Target, the bacterial molybdopterin synthase sulfur carrier subunit: MKVRVLFFGHLKDRSGECEQVDAPSSATVKDVLDILCERHPELLQWLGFTRVAVNMEYASPDTPLREGDEVALLPPMSGG

Starting nanobody binder, numbered sequentially like the target: DVQLVESGGGLVQPGGSLRLSCAASGFTFGFRIMGWFRQAPGKEREFIGAINVIKGRLFYAVSVKGRFTISRDNSKNTLYLQMNSLRPEDTAVYYCAALLITSDGEIVLETYWGQGTLVTVSS

All structures and outcomes here are computed predictions, with no affinity measurements behind them.

## Candidate 1

Q: What does Thr111Glu do in the binder's CDR3?

A: The modelled interface deteriorates sharply, so the starting design remains the baseline. Thr111 hydrogen-bonds to the backbone of target Leu44, whereas the mutant cannot be placed reliably. A longer, charged side chain may fit poorly beside that leucine.

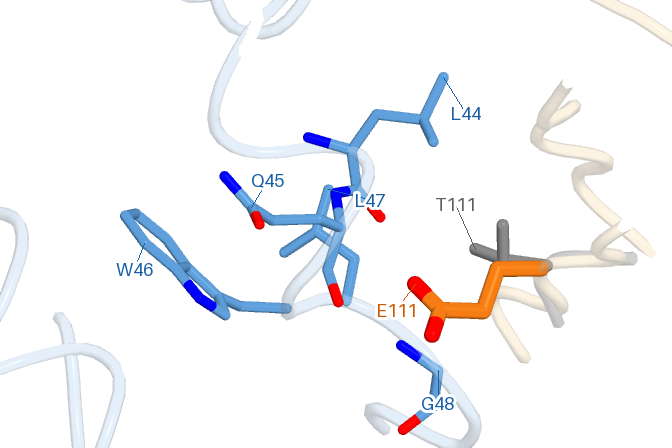
Thr111Glu near target Leu44 to Gly48, with the old side chain gray, the new one orange and target residues blue. Dashes in these pictures mark polar contacts in a single prediction; the discussion ignores those that don't recur across predictions.

## Candidate 2

Q: How does Ile107Lys, also in CDR3, fare?

A: It is predicted to be damaging. Ile107 lies against target Val29, Val52, Ala59, Ser60 and Pro61 and shares a backbone hydrogen bond with Val52. Lysine gives all this up and only grazes target Thr50 and Arg51, probably because its charge does not suit the largely nonpolar patch.

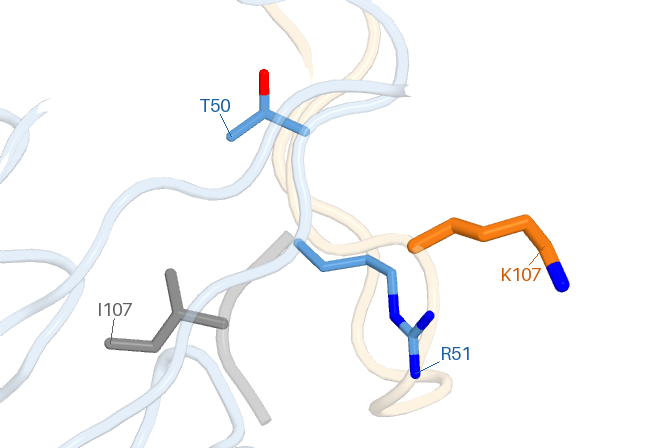
Ile107Lys near target Thr50 and Arg51, with the old binder overlaid on the new pose.

## Candidate 3

Q: What comes of Phe59Tyr/Ser103Phe?

A: The pair is predicted to be tolerated, but is not kept. In CDR2, Tyr59 retains the ring's contacts with target Glu38 and Pro41 and adds a hydrogen bond to Glu38. In CDR3, Phe103 reaches target Ser60 as well as Pro61. Losses elsewhere, including binder Lys55's salt bridge to target Asp31, may offset these gains.

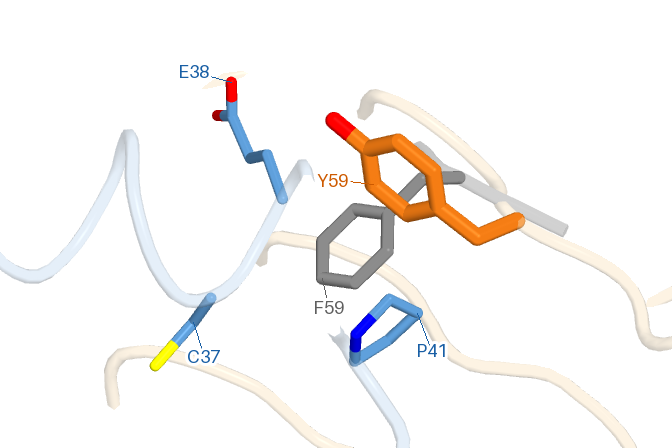
Phe59Tyr beside target Cys37, Glu38 and Pro41.

## Candidate 4

Q: What is the effect of Ile33Leu/Ile107Phe?

A: The modelled interface deteriorates badly. CDR1 residue 33 trades target Cys37 and Leu44 for Pro41. Phe107 still covers the nonpolar patch but loses the backbone bond to target Val52, and binder Lys55 loses its salt bridges. The ring may be too bulky for close backbone pairing, though neither mutation is tested alone.

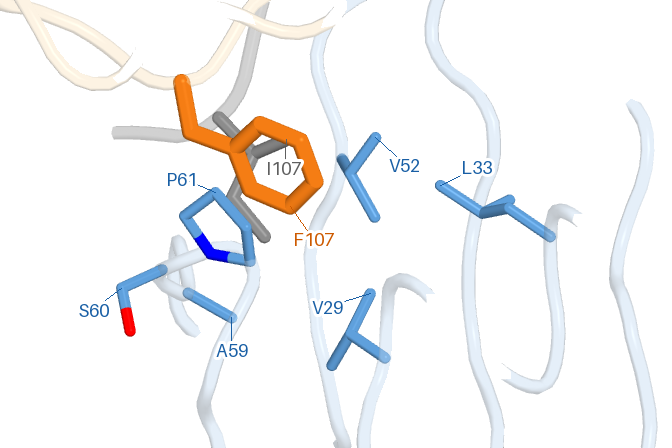
Ile107Phe among target Val29, Leu33, Val52 and Pro61.

## Candidate 5

Q: How does the binder respond to Lys55Asp/Leu109Ala?

A: The pair is predicted to be severely damaging, with no dependable bound structure. In the baseline, CDR2's Lys55 forms salt bridges with target Asp31 and Asp34, while CDR3's Leu109 nestles among target Leu33, Leu47, Thr50 and Val52. Charge repulsion, lost hydrophobic packing or both could be responsible.

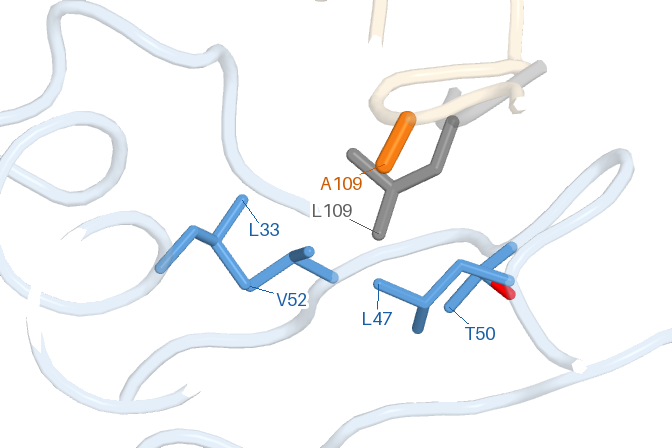
Leu109Ala with target Leu33, Leu47, Thr50 and Val52.

## Candidate 6

Q: What happens with Ile107Val alone?

A: The modelled interface is about as good as before, and the baseline stays. The shorter valine no longer packs against target Val29 or Ala59, but keeps Val52, Ser60, Pro61 and the backbone bond. A compact, branched hydrophobic residue seems sufficient here.

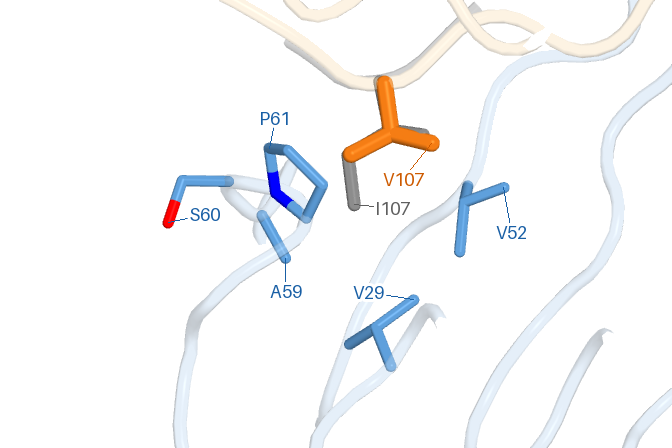
Ile107Val near target Val29, Val52 and Ala59 to Pro61.

## Candidate 7

Q: What about Ile33Phe/Ile107Val?

A: This candidate is predicted to be tolerated, without replacing the baseline. Phe33 keeps target Cys37 and Leu44 and spreads onto Asp34 and Glu38, while Val107 adds a backbone bond to target Ala59. Against that, the binder's framework Phe37 loses target Leu44, and its Lys55 loses target Asp31.

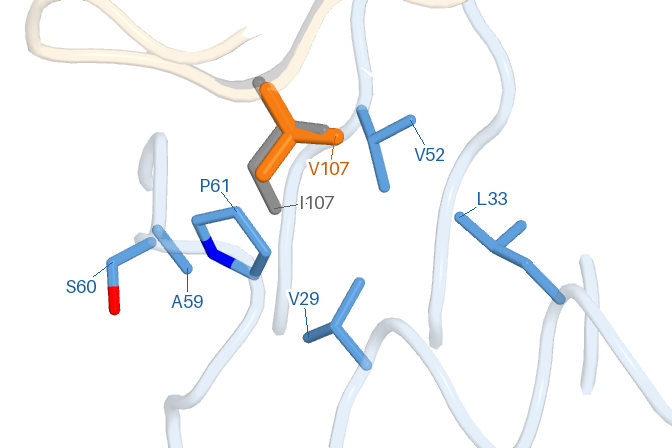
Ile107Val with target Leu33, Val52, Ala59 and Pro61.

## Candidate 8

Q: Where does Arg57Leu/Leu109Lys lead?

A: The modelled interface deteriorates greatly, and no convincing pose emerges. Leucine cannot replace the salt bridge from CDR2's Arg57 to target Glu38, and Lys109 would bring a charge among target Leu33, Leu47 and Val52. Either mutation could account for the result.

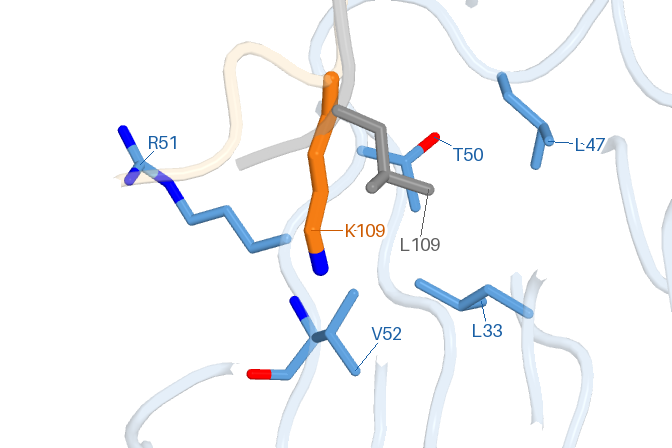
Leu109Lys overlaid on the earlier design's pose, near target Leu33, Leu47 and Val52.

## Candidate 9

Q: What do the new charges in Arg32Glu/Ser103Lys do?

A: Together they are predicted to be damaging. CDR1's Arg32 pairs with target Asp34 but sits near the like-charged Lys30. Glu32 pairs with Lys30 instead and sits near Asp34, apparently exchanging one repulsion for another. Lys103 loses serine's contact with target Pro61 and finds no lasting partner.

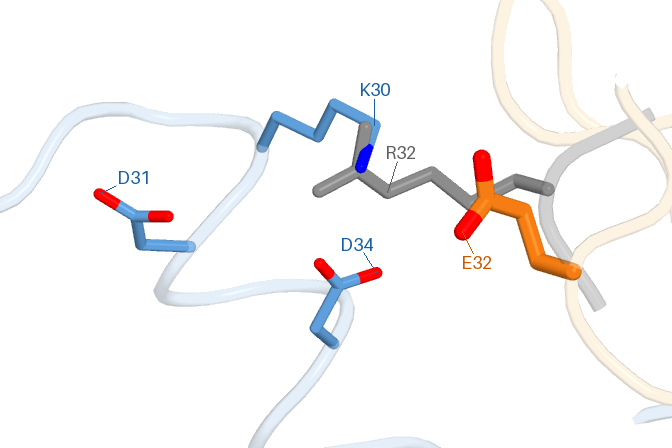
Arg32Glu beside target Lys30, Asp31 and Asp34.

## Candidate 10

Q: How does Ile33Met/Ile107Val compare with the baseline?

A: The modelled interface holds roughly level, and the pair is not adopted. Met33 touches target Cys37 and Leu44 as isoleucine does, and Val107 makes backbone bonds with target Val52 and Ala59. Binder Lys55 loses its salt bridges, which suggests they are dispensable.

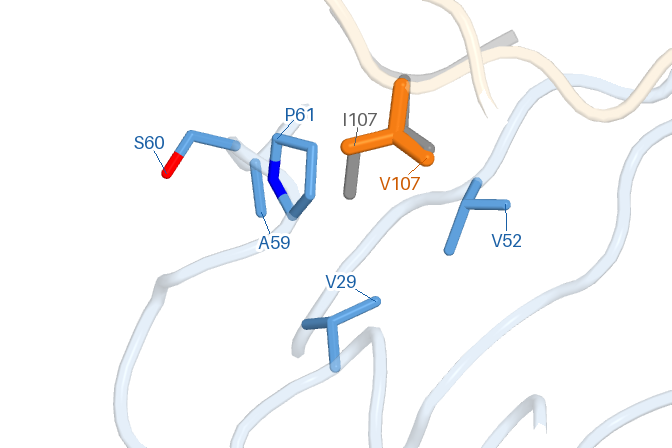
Ile107Val among target Val52, Ala59, Ser60 and Pro61.

## Candidate 11

Q: What follows from the isomer swap Leu109Ile?

A: The modelled interface improves, making this the new baseline. Like leucine, Ile109 packs against target Leu33, Leu47, Thr50 and Val52 and forms backbone bonds with Phe49 and Thr50. Nearby, binder Thr111 exchanges its bond to target Leu44 for contact with Gly48. Isoleucine's branching may suit the extended backbone, but the contacts do not clearly explain the gain.

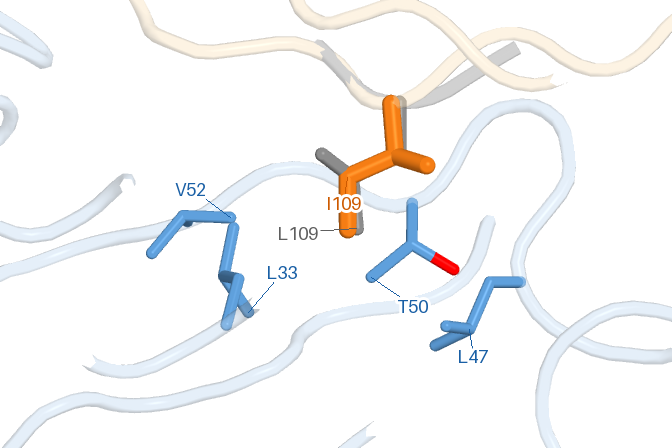
Leu109Ile against target Leu33, Leu47, Thr50 and Val52.

## Candidate 12

Q: How does Arg32Lys/Ile107Val fare on this baseline?

A: It is predicted to be highly damaging, leaving the binder's placement uncertain. Val107 is tolerated on the earlier baseline, so suspicion falls on Lys32, which may not reproduce arginine's salt bridge to target Asp34. That mutation is not isolated, however.

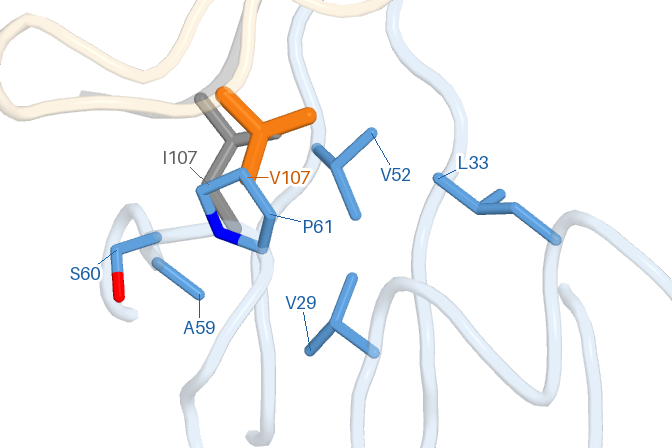
Ile107Val near target Val29, Leu33, Val52 and Pro61.

## Candidate 13

Q: What results from Asn52Arg/Thr111Val?

A: The pair is predicted to be advantageous and joins Ile109 in the baseline. In CDR2, asparagine's hydrogen bond to target Asp34 gives way to an arginine lying along Asp34 and Glu38, with a salt bridge to the latter. Val111 keeps target Gly48 and adds Leu47. Both plausibly help, one matching an acidic helix and the other a nonpolar loop.

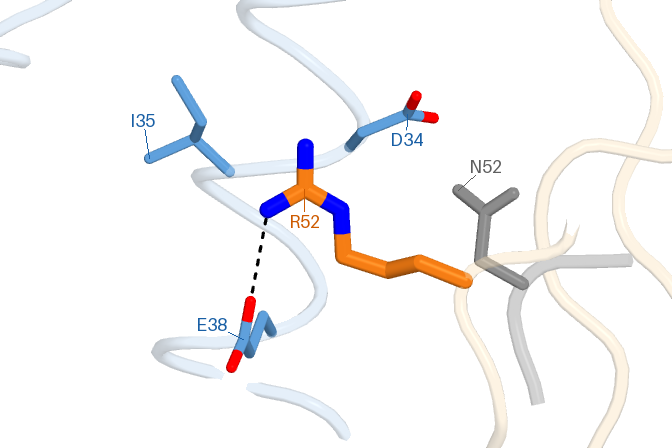
Asn52Arg beside target Asp34, Ile35 and Glu38.

## Candidate 14

Q: What does Arg57Tyr/Ile101Gln do?

A: The modelled interface deteriorates steeply, with no trustworthy pose. Tyrosine lacks the charge for Arg57's salt bridge to target Glu38. In CDR3, polar glutamine replaces an isoleucine resting on target Lys30 and Leu33. Either loss may matter.

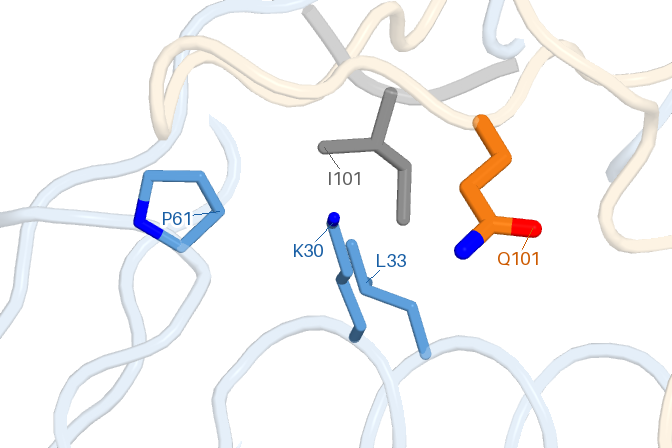
Ile101Gln overlaid on the earlier design's pose, near target Lys30, Leu33 and Pro61.

## Candidate 15

Q: How does Ser103Asp/Ile107Val turn out?

A: The modelled interface improves, and both mutations are carried forward. Asp103 keeps target Pro61 and gains packing and a hydrogen bond with Tyr58. Val107 retains the backbone bond to target Val52 and also touches Tyr58, while binder Ile101 reaches Pro61. Valine's earlier neutrality points toward the aspartate, though the two may act together.

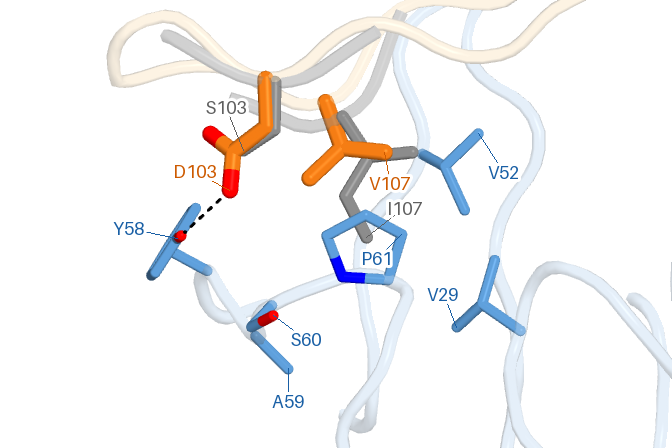
Ser103Asp/Ile107Val around target Val52, Tyr58 and Pro61.

## Candidate 16

Q: What is the effect of Phe59Asn?

A: The mutation is predicted to be damaging. Asparagine hydrogen-bonds to the backbone of target Glu38 but gives up the ring's packing against Glu38 and Pro41. The new bond apparently cannot make up for that lost surface.

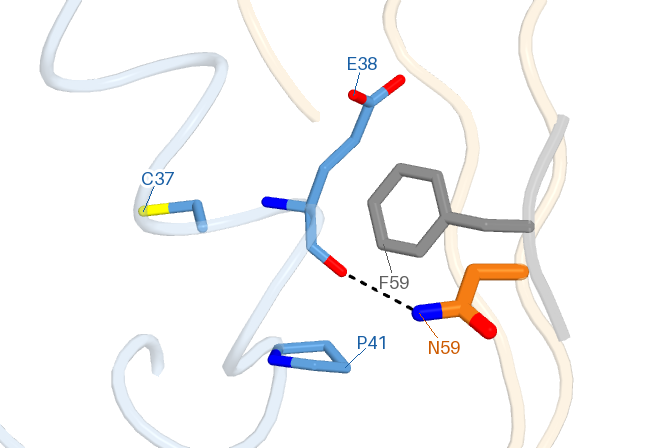
Phe59Asn near target Cys37, Glu38 and Pro41.

## Candidate 17

Q: And Phe59Ala, at the same position?

A: The modelled interface deteriorates markedly from the baseline. Alanine scarcely reaches target Glu38 and Pro41 and offers no side-chain hydrogen bond in return. Taken with the tyrosine and asparagine results, this suggests that the site prefers an aromatic ring.

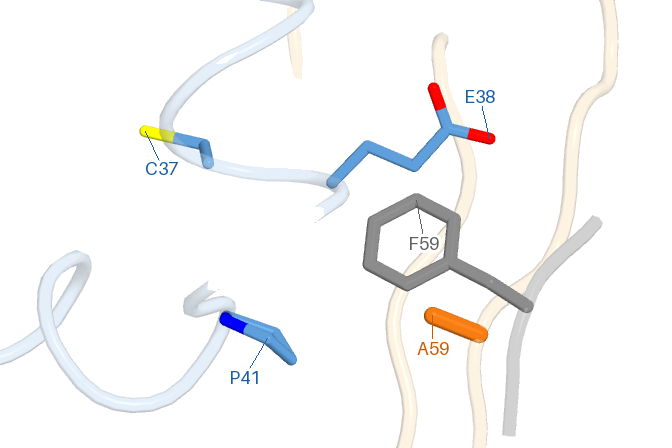
Phe59Ala with target Cys37, Glu38 and Pro41.

## Candidate 18

Q: What happens with Glu106Asp/Val108Leu in CDR3?

A: The pair is predicted to be strongly damaging. Asp106 keeps the salt bridge to target Arg51 and adds contact with Tyr58, while Leu108 keeps target Phe49 and adds Arg51. Binder Val107 loses target Tyr58, but the contacts do not explain so large a decline.

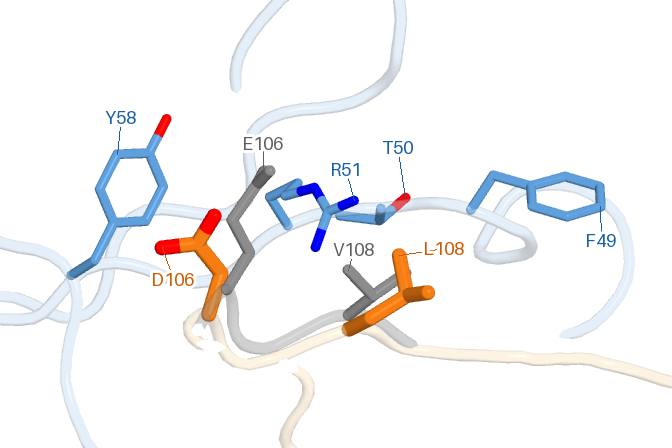
Glu106Asp/Val108Leu beside target Phe49, Thr50, Arg51 and Tyr58.

## Candidate 19

Q: What comes of Glu106Tyr/Ile109Val?

A: The modelled interface deteriorates, and the baseline stands. Tyr106 touches target Arg51 but cannot form the salt bridge. Val109 keeps its backbone bonds yet no longer reaches target Leu33 or Val52. Both losses probably count, though their shares are unknown.

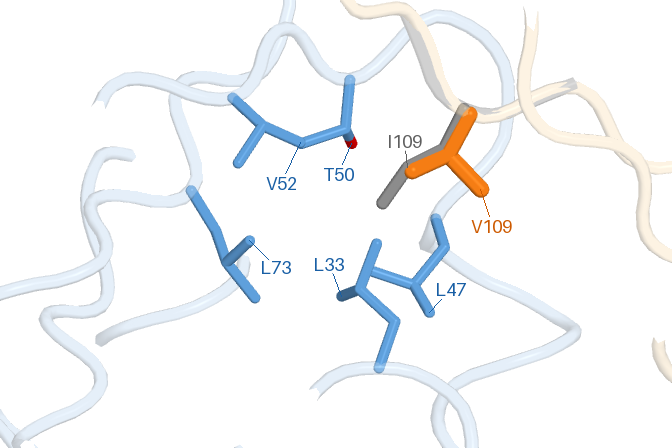
Ile109Val near target Leu33, Leu47, Thr50, Val52 and Leu73.

## The resulting design

Candidate 15 is the best overall. It carries Asn52Arg/Ser103Asp/Ile107Val/Leu109Ile/Thr111Val, and its confidently modelled interface is far better than the starting one.

Final sequence: DVQLVESGGGLVQPGGSLRLSCAASGFTFGFRIMGWFRQAPGKEREFIGAIRVIKGRLFYAVSVKGRFTISRDNSKNTLYLQMNSLRPEDTAVYYCAALLITDDGEVVIEVYWGQGTLVTVSS

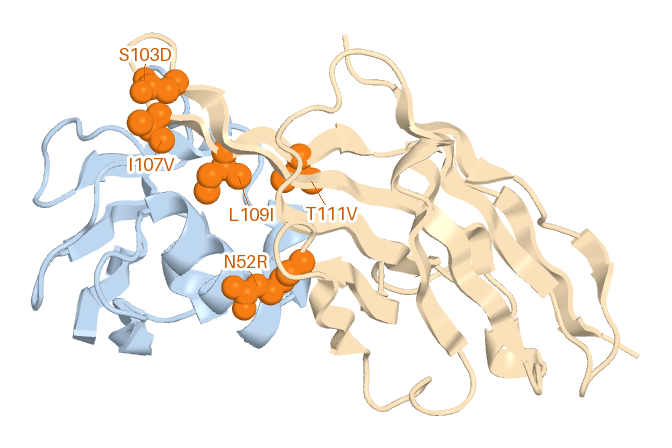
The final complex, with the target pale blue, the binder pale orange and side chains that differ from the start as orange spheres.

## What this target wants

The predictions favor a CDR3 that pairs its backbone with target Phe49, Thr50 and Val52 and covers the neighboring nonpolar surface with branched side chains. In the binder, that means isoleucine at 109, valine or isoleucine at 107, and, in the best design, Ile101, Val108 and Val111. Alongside them, binder Asp103 hydrogen-bonds to target Tyr58, and binder Glu106 pairs with target Arg51.

Along the target's acidic helix, at Asp31, Asp34 and Glu38, the favored design places arginines at binder positions 32, 52 and 57, although the evidence for each comes from paired mutations. Binder position 59 does best with an aromatic ring over target Glu38 and Pro41. Binder position 33 accepts phenylalanine or methionine alongside Val107.

The predictions argue against lysine at binder position 107, glutamate at 111 and small residues at 59. Paired mutations also caution against shrinking or charging position 109, or replacing Arg32, Arg57 or Glu106, even with a residue of the same charge.